# A minibinder against a SWIRM domain-containing protein from Coemansia

Target sequence: MKPSVSTCNVRWAKAPPMDISRYPLAQTLSPAEQECCSNLRLLPEQYIEVKHTLIHAGRTYPRGSFKKRDAQKLCHIDVNKTSKVFEWFVKLNWVPNTLCRNLNKIV

Starting binder: NKELSEKKKQAKRQLITLLAHLKDISEVLENPEEVQELVKEELQTAVKNFKKKGKDSPEVRKLAKEAIKNPEEYFEMAKEYLKKEEENQ

In silico complex, binder last:
């Protein structure tokens, strides 16, 4: 069983959180993912599409080559919201970390 | 209780709605194992949340288990179910 994430660290300063409870798929998401949708003002359906687009691309791109700009090009939501989801997924290890610092030491 | 029964019907409808949406997402995936992983993650998460809200049922749990085993078959069932539901409204 995966450790649950008790809170979502994603914040959106441009607008208050959106109430997503009325949307059909809201309750299918984990609590942290519901909070992410609320904070970024994303429909649950939009979030699910972005989630699996990023996870799939992170798997498919050569190791260390999947970057935030690539994520922005693949997703059909606001590029700044995509960046927030991407950064969060890197922290969760759902998308590989692409830090350049030690890339030359990993073959 | 009528209210509890409606919550369980809602959960079933939500799971079927999720399956139909996952079908659309799965069309860009390249292999069956990745499709199965996507379906497993989302359906298991949904059932876990339904349990916390008191809305799961043996029917919902069985549907999730079977859909994980046979995603493509259940994608088609989900789309047909929702189409028929729209015709009855």
């Amino acid at each position: 069983m995966k450790p649950s994430v008790s809170t979502c660290n994603v914040r959106w300063a441009k607008a208050p959180p959106m109430d997503i409870s009325r949307y059909p798929l809201a309750q299918t998401l984990s609590p942290a993912e519901q909070e992410c949708c609320s904070n970024l003002r994303l429909l649950p359906e939009q979030y699910i599409e972005v989630k699996h687009t990023l996870i799939h691309a992170g798997r498919t791109y050569p190791r260390g080559s999947f970057k935030k700009r690539d994520a922005q090009k693949l997703c059909h939501i606001d590029v700044n919201k995509t960046s927030k989801v991407f950064e969060w997924f890197v922290k969760l290890n759902w998308v590989p970390n692409t830090l350049c610092r030690n890339l030359n030491k990993i073959v | 209780n009528k209210e509890l029964s409606e919550k369980k019907k809602q959960a079933k409808r939500q799971l079927i709605t999720l399956l139909a949406h996952l079908k659309d997402i799965s069309e860009v995936l390249e292999n069956p194992e990745e499709v199965q992983e996507l379906v497993k993650e989302e359906l298991q998460t949904a059932v876990k949340n339904f349990k916390k809200k008191g809305k799961d049922s043996p029917e919902v749990r069985k549907l999730a288990k079977e859909a994980i085993k046979n995603p493509e078959e259940y994608f088609e069932m989900a789309k047909e179910y929702l189409k028929k539901e729209e015709e009855n409204q």

All structures here are computed, and each change in binding reflects how a prediction rates the modelled interface, with nothing measured.

## 1. Positions 41 and 50

With arginine in place of Glu41 and valine in place of Phe50, the binder is predicted to bind far more weakly than the starting design, which remains the template. Both sites lie on the binder's second helix, where Glu41 forms a salt bridge with target Lys51 and Phe50 rests against target Gln27. The mutant has no reliable pose. Charge repulsion and lost packing are both plausible, but cannot be separated.

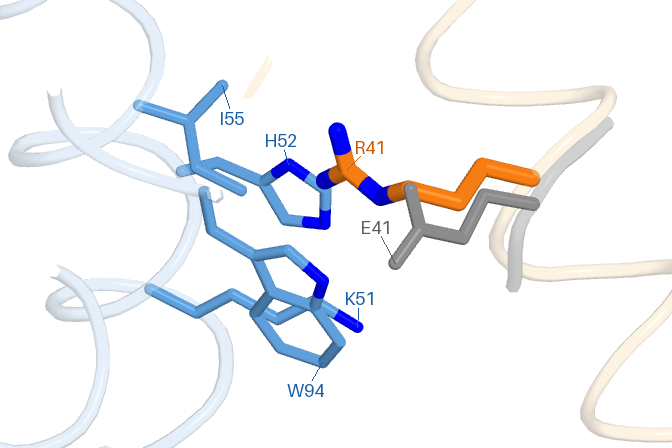
Arg41 (orange) replaces Glu41 (gray) near target Lys51 and His52 (blue), with the mutant overlaid on the template's pose. Each close-up shows one of several predicted models, with close polar atoms joined by dashes; the discussion ignores those that don't recur across predictions.

## 2. Positions 25 and 49

Lysine in place of Ile25, with leucine in place of Asn49, sharply reduces predicted binding. In the template, Ile25 on the first helix packs against target Ile48 and Glu49, while Asn49 on the second hydrogen-bonds to the backbone of target Gln27 and Leu29. No convincing complex emerges. Lysine puts a charge into a packing site and leucine's side chain cannot hydrogen-bond, so either could be responsible.

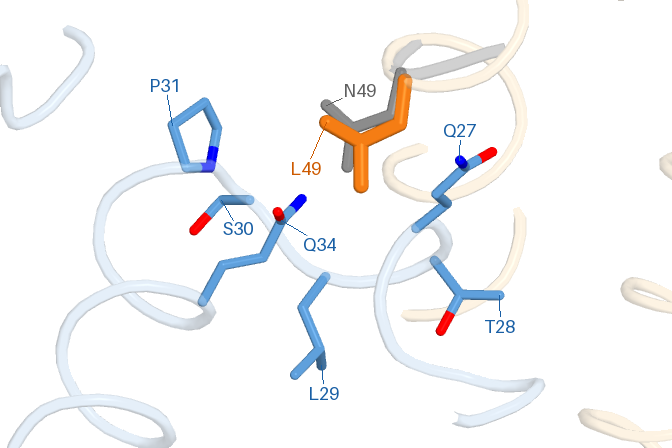
Leucine in place of Asn49, overlaid on the template's pose beside target Gln27 to Pro31.

## 3. Position 25

Given only histidine in place of Ile25, the binder is predicted to bind much more weakly. The ring still meets target Ile48 and Glu49 and also reaches His52, while a backbone hydrogen bond between binder Ala46 and target Thr28 disappears. A flat, polar ring may suit this surface less well than branched hydrocarbon, despite touching more of it.

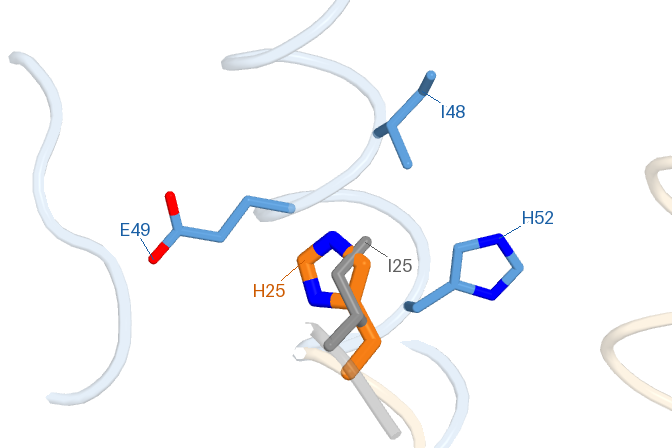
Histidine in place of Ile25, with target Ile48, Glu49 and His52.

## 4. Position 22

Predicted binding is greatly reduced by phenylalanine in place of Leu22. This first-helix leucine only grazes target Ile48, whereas the larger ring presses on target His52. Binder Ile25 shifts its packing from target Glu49 to His52, and the backbone bond from binder Ala46 is lost. Leucine may help seat its neighbours, although these small rearrangements do not clearly explain so large a drop.

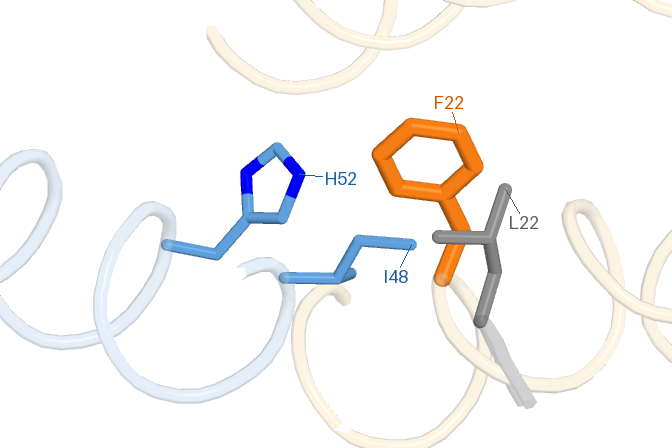
Phenylalanine in place of Leu22, with target Ile48 and His52.

## 5. Positions 25 and 55

The mutant with asparagine in place of Ile25 and threonine in place of Lys55 is predicted to bind far more weakly. Asn25 only skims the surface that isoleucine covers, and Thr55, in a loop, gives up lysine's hydrogen bond to target Gln27. Binder Lys53 takes over that bond and binder Val28 meets target His56. However, binder His21 loses its bond to the target's Glu45 backbone and its packing on Ile48, and binder Glu34 loses its bond to target His56. Both helices appear to loosen, though neither mutation can be singled out.

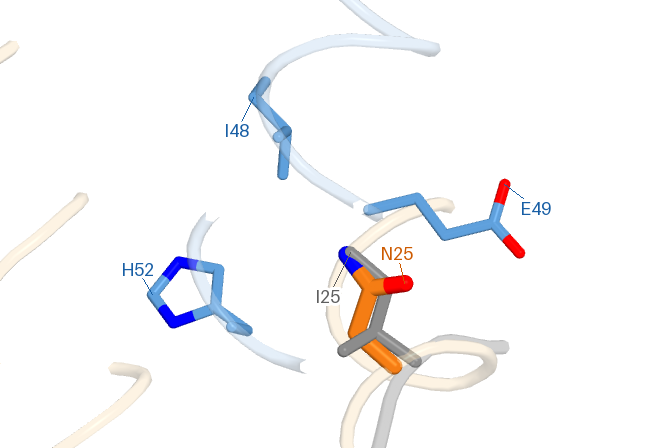
Asparagine in place of Ile25, with target Ile48, Glu49 and His52.

## 6. Position 45

Leucine in place of Thr45 brings a large reduction in predicted binding. Threonine, on the second helix, fits against the target loop at Leu29 and Ser30, while leucine makes only glancing contacts. Binder Asn49 and Phe50 gain contacts with target Thr28, but the Glu41 salt bridge, the Ala46 backbone bond and Asn49's bond to target Gln27 all go. The longer side chain probably nudges the helix out of position.

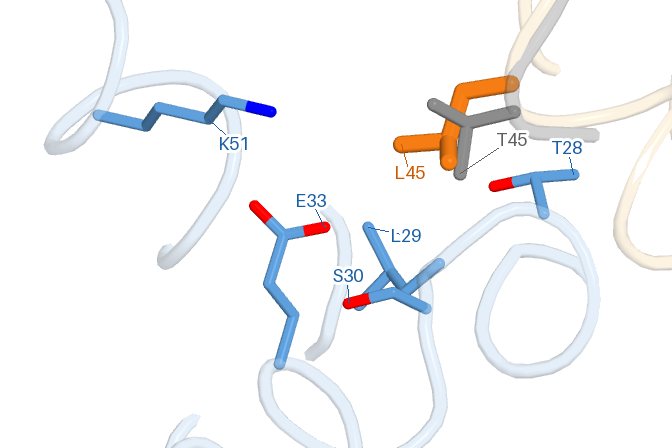
Leucine in place of Thr45, with target Thr28, Leu29, Ser30, Glu33 and Lys51.

## 7. Position 46

With histidine in place of Ala46, predicted binding is much reduced. Alanine brings the second helix close enough to target Thr28 for both packing and a backbone hydrogen bond. The mutant cannot be placed with confidence, perhaps because a rigid, polar ring is hard to accommodate at such close range.

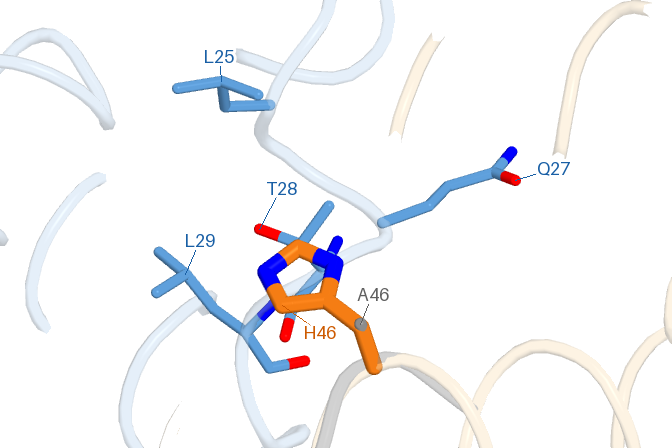
Histidine in place of Ala46, overlaid on the template's pose near target Leu25, Gln27, Thr28 and Leu29.

## 8. Position 22

A binder carrying glutamine in place of Leu22 is predicted to bind far more weakly, and its pose is uncertain. Leucine's faint contact with target Ile48 does not explain this. Since a larger aromatic residue and a polar one both fare poorly, leucine's shape and hydrophobicity may support the binder's own packing beneath the interface.

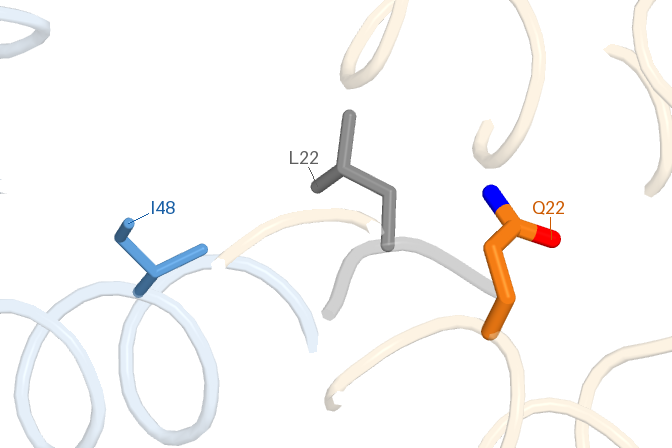
Glutamine in place of Leu22, overlaid on the template's pose near target Ile48.

## 9. Position 49

Histidine in place of Asn49 strongly reduces predicted binding and leaves no dependable pose. Asparagine's compact amide can both donate and accept hydrogen bonds, which suits the backbone of target Gln27 and Leu29. Histidine is also polar, but its ring probably cannot present those groups in the same geometry.

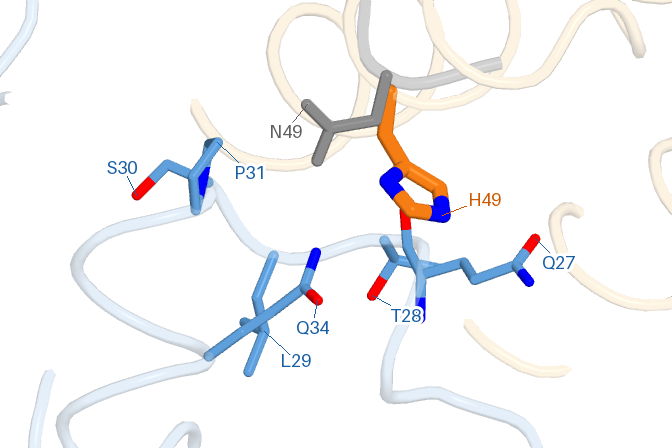
Histidine in place of Asn49, overlaid on the template's pose beside target Gln27 to Pro31.

## 10. Positions 14 and 50

Glutamate in place of Gln14, together with serine in place of Phe50, gives a mutant predicted to bind much more weakly. Gln14, on the first helix, hydrogen-bonds to the backbone of target Pro24, and Phe50 lies against target Gln27. No clear binding arrangement survives. Glutamate cannot donate to a backbone carbonyl and serine removes a large hydrophobic group, but their shares in the loss are unknown.

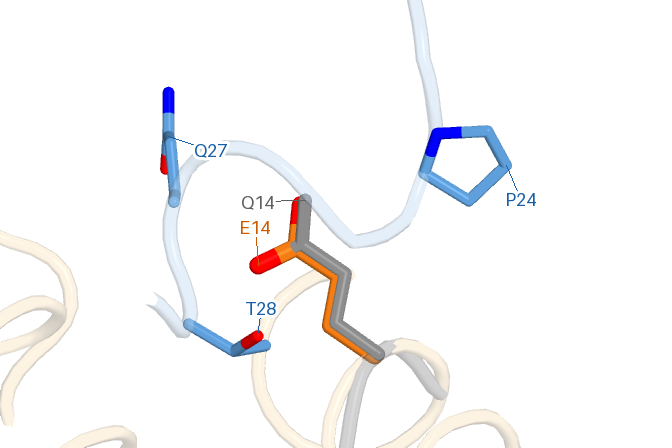
Glutamate in place of Gln14, overlaid on the template's pose near target Pro24, Gln27 and Thr28.

## 11. Position 28

Predicted binding is essentially unchanged with isoleucine in place of Val28. Valine, late in the first helix, has no lasting contact with the target, and isoleucine's extra carbon reaches target Thr53. This small contact seems to add little, and the starting design stays the template.

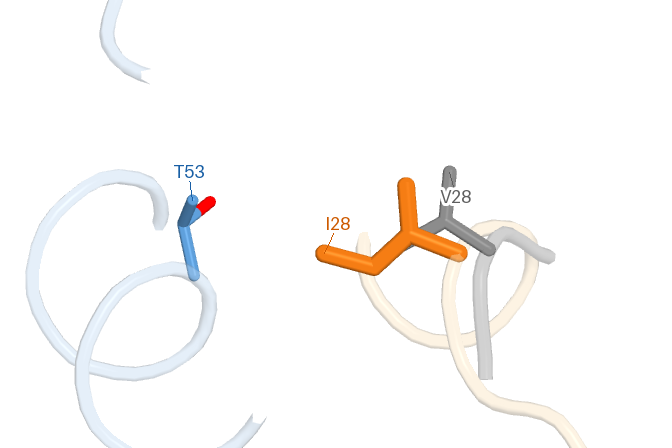
Isoleucine in place of Val28, with target Thr53.

## 12. Position 14

With isoleucine in place of Gln14, the binder is predicted to bind more tightly. The hydrogen bond to the backbone of target Pro24 gives way to packing against that proline, whose nonpolar ring is a natural partner for isoleucine. Burying it may be worth more than a polar bond that competes with water. Binder Phe50 no longer packs on target Gln27, and the Ala46 backbone bond is lost, so that bond's absence alone is unlikely to explain the earlier drops. This mutant becomes the template.

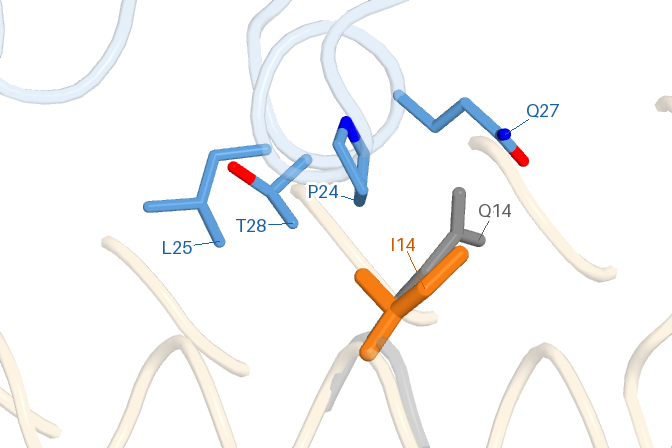
Isoleucine in place of Gln14, with target Pro24, Leu25, Gln27 and Thr28.

## 13. Positions 42 and 46

Glutamine in place of Glu42 and methionine in place of Ala46 leave predicted binding about level with the Ile14 template. Glu42, on the second helix, forms a salt bridge with target Lys51 and both hydrogen-bonds to and packs against target His52. Glutamine keeps the His52 contacts, exchanges the salt bridge for a hydrogen bond, and adds a bond to the target's Thr28 backbone. Methionine packs on that threonine as alanine does, its flexibility perhaps finding room that histidine cannot. The two effects could offset each other, and neither mutation is kept.

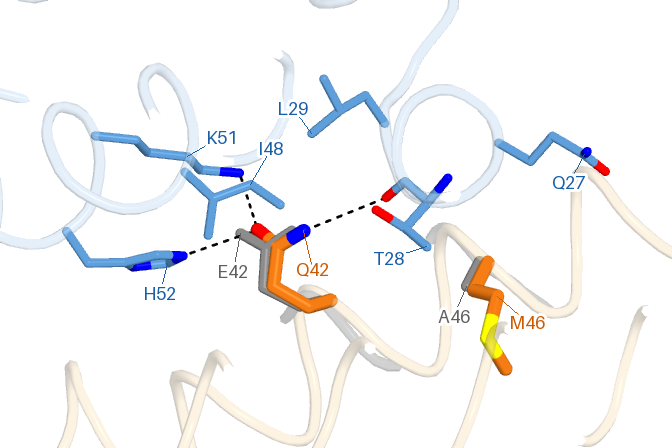
Glutamine in place of Glu42 and methionine in place of Ala46, with target Thr28, Lys51, His52 and nearby residues.

## 14. Positions 25 and 34

Predicted binding falls steeply with proline in place of Ile25 and glutamine in place of Glu34. In the template, Glu34 on the second helix packs against and hydrogen-bonds to target His56, and forms a salt bridge with target Arg59. The mutant finds no credible pose. Proline may distort the first helix where it meets target Ile48 and Glu49, while glutamine removes the charge that pairs with the arginine.

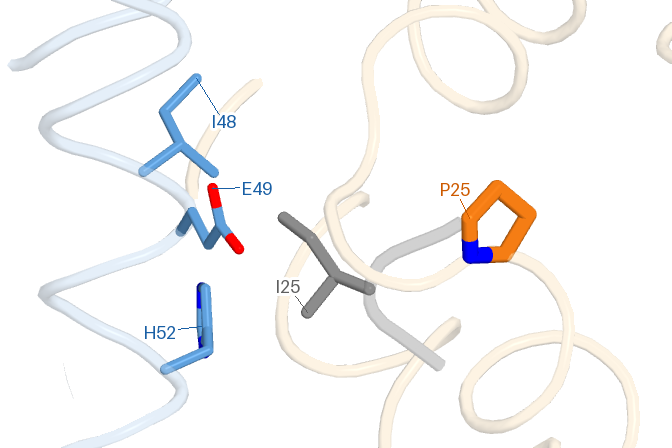
Proline in place of Ile25, overlaid on the template's pose near target Ile48, Glu49 and His52.

## 15. Positions 34 and 49

Combining asparagine in place of Glu34 with tyrosine in place of Asn49 yields a binder predicted to bind far more weakly. The shorter, neutral Asn34 keeps a hydrogen bond to target His56 but loses the packing there and the salt bridge to Arg59. Tyr49 lies across target Leu29, Ser30 and Pro31 without asparagine's backbone bonds, and binder Thr45 loses its hold on that loop. The new packing apparently fails to repay the combined losses.

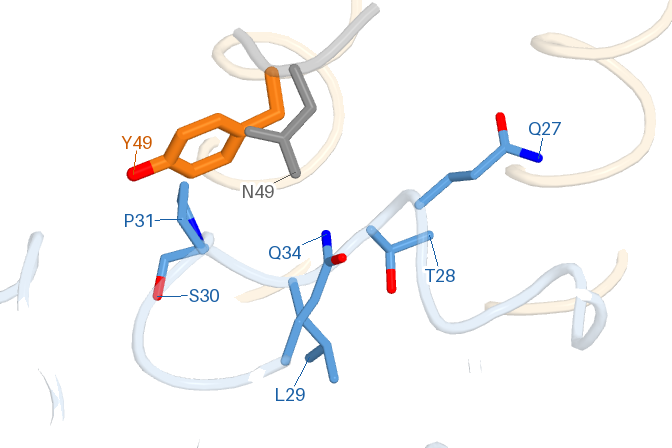
Tyrosine in place of Asn49, beside target Gln27 to Pro31.

## 16. Positions 42 and 46

Arginine in place of Glu42, paired with valine in place of Ala46, greatly reduces predicted binding, and the complex cannot be modelled reliably. Arginine sets a positive charge where glutamate pairs with target Lys51. Valine branches close to the backbone, which could crowd target Thr28 and is less favorable in a helix. Either may contribute.

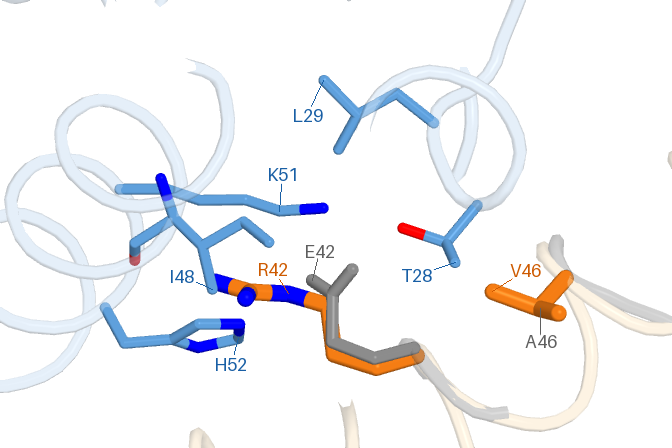
Arginine in place of Glu42 and valine in place of Ala46, overlaid on the template's pose near target Thr28, Lys51 and His52.

## 17. Positions 28 and 42

Predicted binding is improved by lysine in place of Val28 together with aspartate in place of Glu42. Where valine only brushes target His56, lysine forms a salt bridge with target Glu49. Aspartate, although shorter, preserves the salt bridge to target Lys51 and both contacts with His52, and binder Ile25 now packs against that histidine too. The added charge pair is a plausible source of the gain, but neither mutation is tested alone. Both are kept.

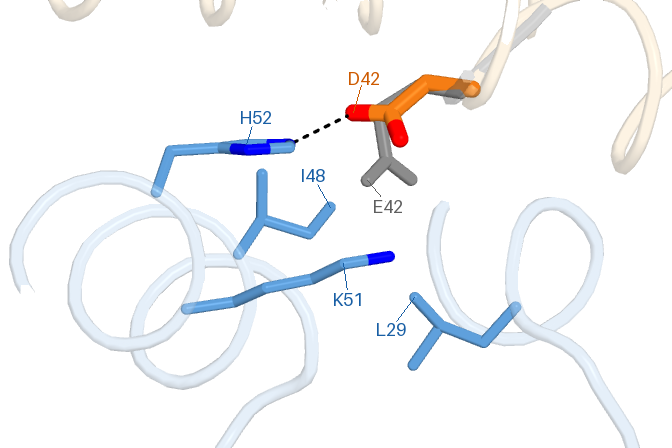
Aspartate in place of Glu42, with target Leu29, Ile48, Lys51 and His52.

## What the target asks of a binder

The best design carries Ile14, Lys28 and Asp42. It has a confidently modelled interface and is predicted to bind more tightly than the starting binder.

Final sequence: NKELSEKKKQAKRILITLLAHLKDISEKLENPEEVQELVKEDLQTAVKNFKKKGKDSPEVRKLAKEAIKNPEEYFEMAKEYLKKEEENQ

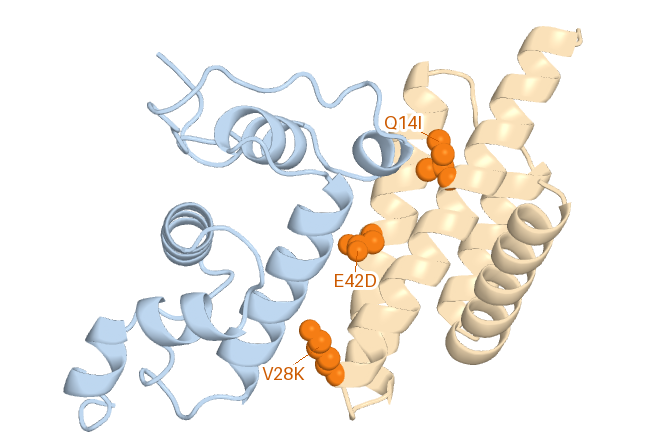
The final complex, with the target in pale blue, the binder in pale orange and the side chains that differ from the start as orange spheres.

On the binder's first helix, the predictions favor aliphatic packing: Ile14 on target Pro24, and Ile25 on target Ile48, Glu49 and His52. Leucine is preferred at position 22 despite scant direct contact, and lysine at 28 can pair with target Glu49. Binder Thr17, Leu18 and His21 complete this face but are never varied.

On the second helix, the predictions favor acidic groups facing the target's positive charges, with Glu34 and Glu37 at Arg59 and Asp42 at Lys51, although a neutral amide at 42 is tolerated alongside Met46. Around target Gln27 to Ser30, they favor a close fit from Thr45 and Ala46, with Asn49 bonding to the backbone.

The changes to avoid, on these predictions, are histidine at 25, 46 or 49, phenylalanine or glutamine at 22, and leucine at 45. Positive charges facing target Lys51, other polar residues or proline at 25, and replacements of Glu34 or Phe50 also look unfavorable, though that evidence comes only from paired mutations.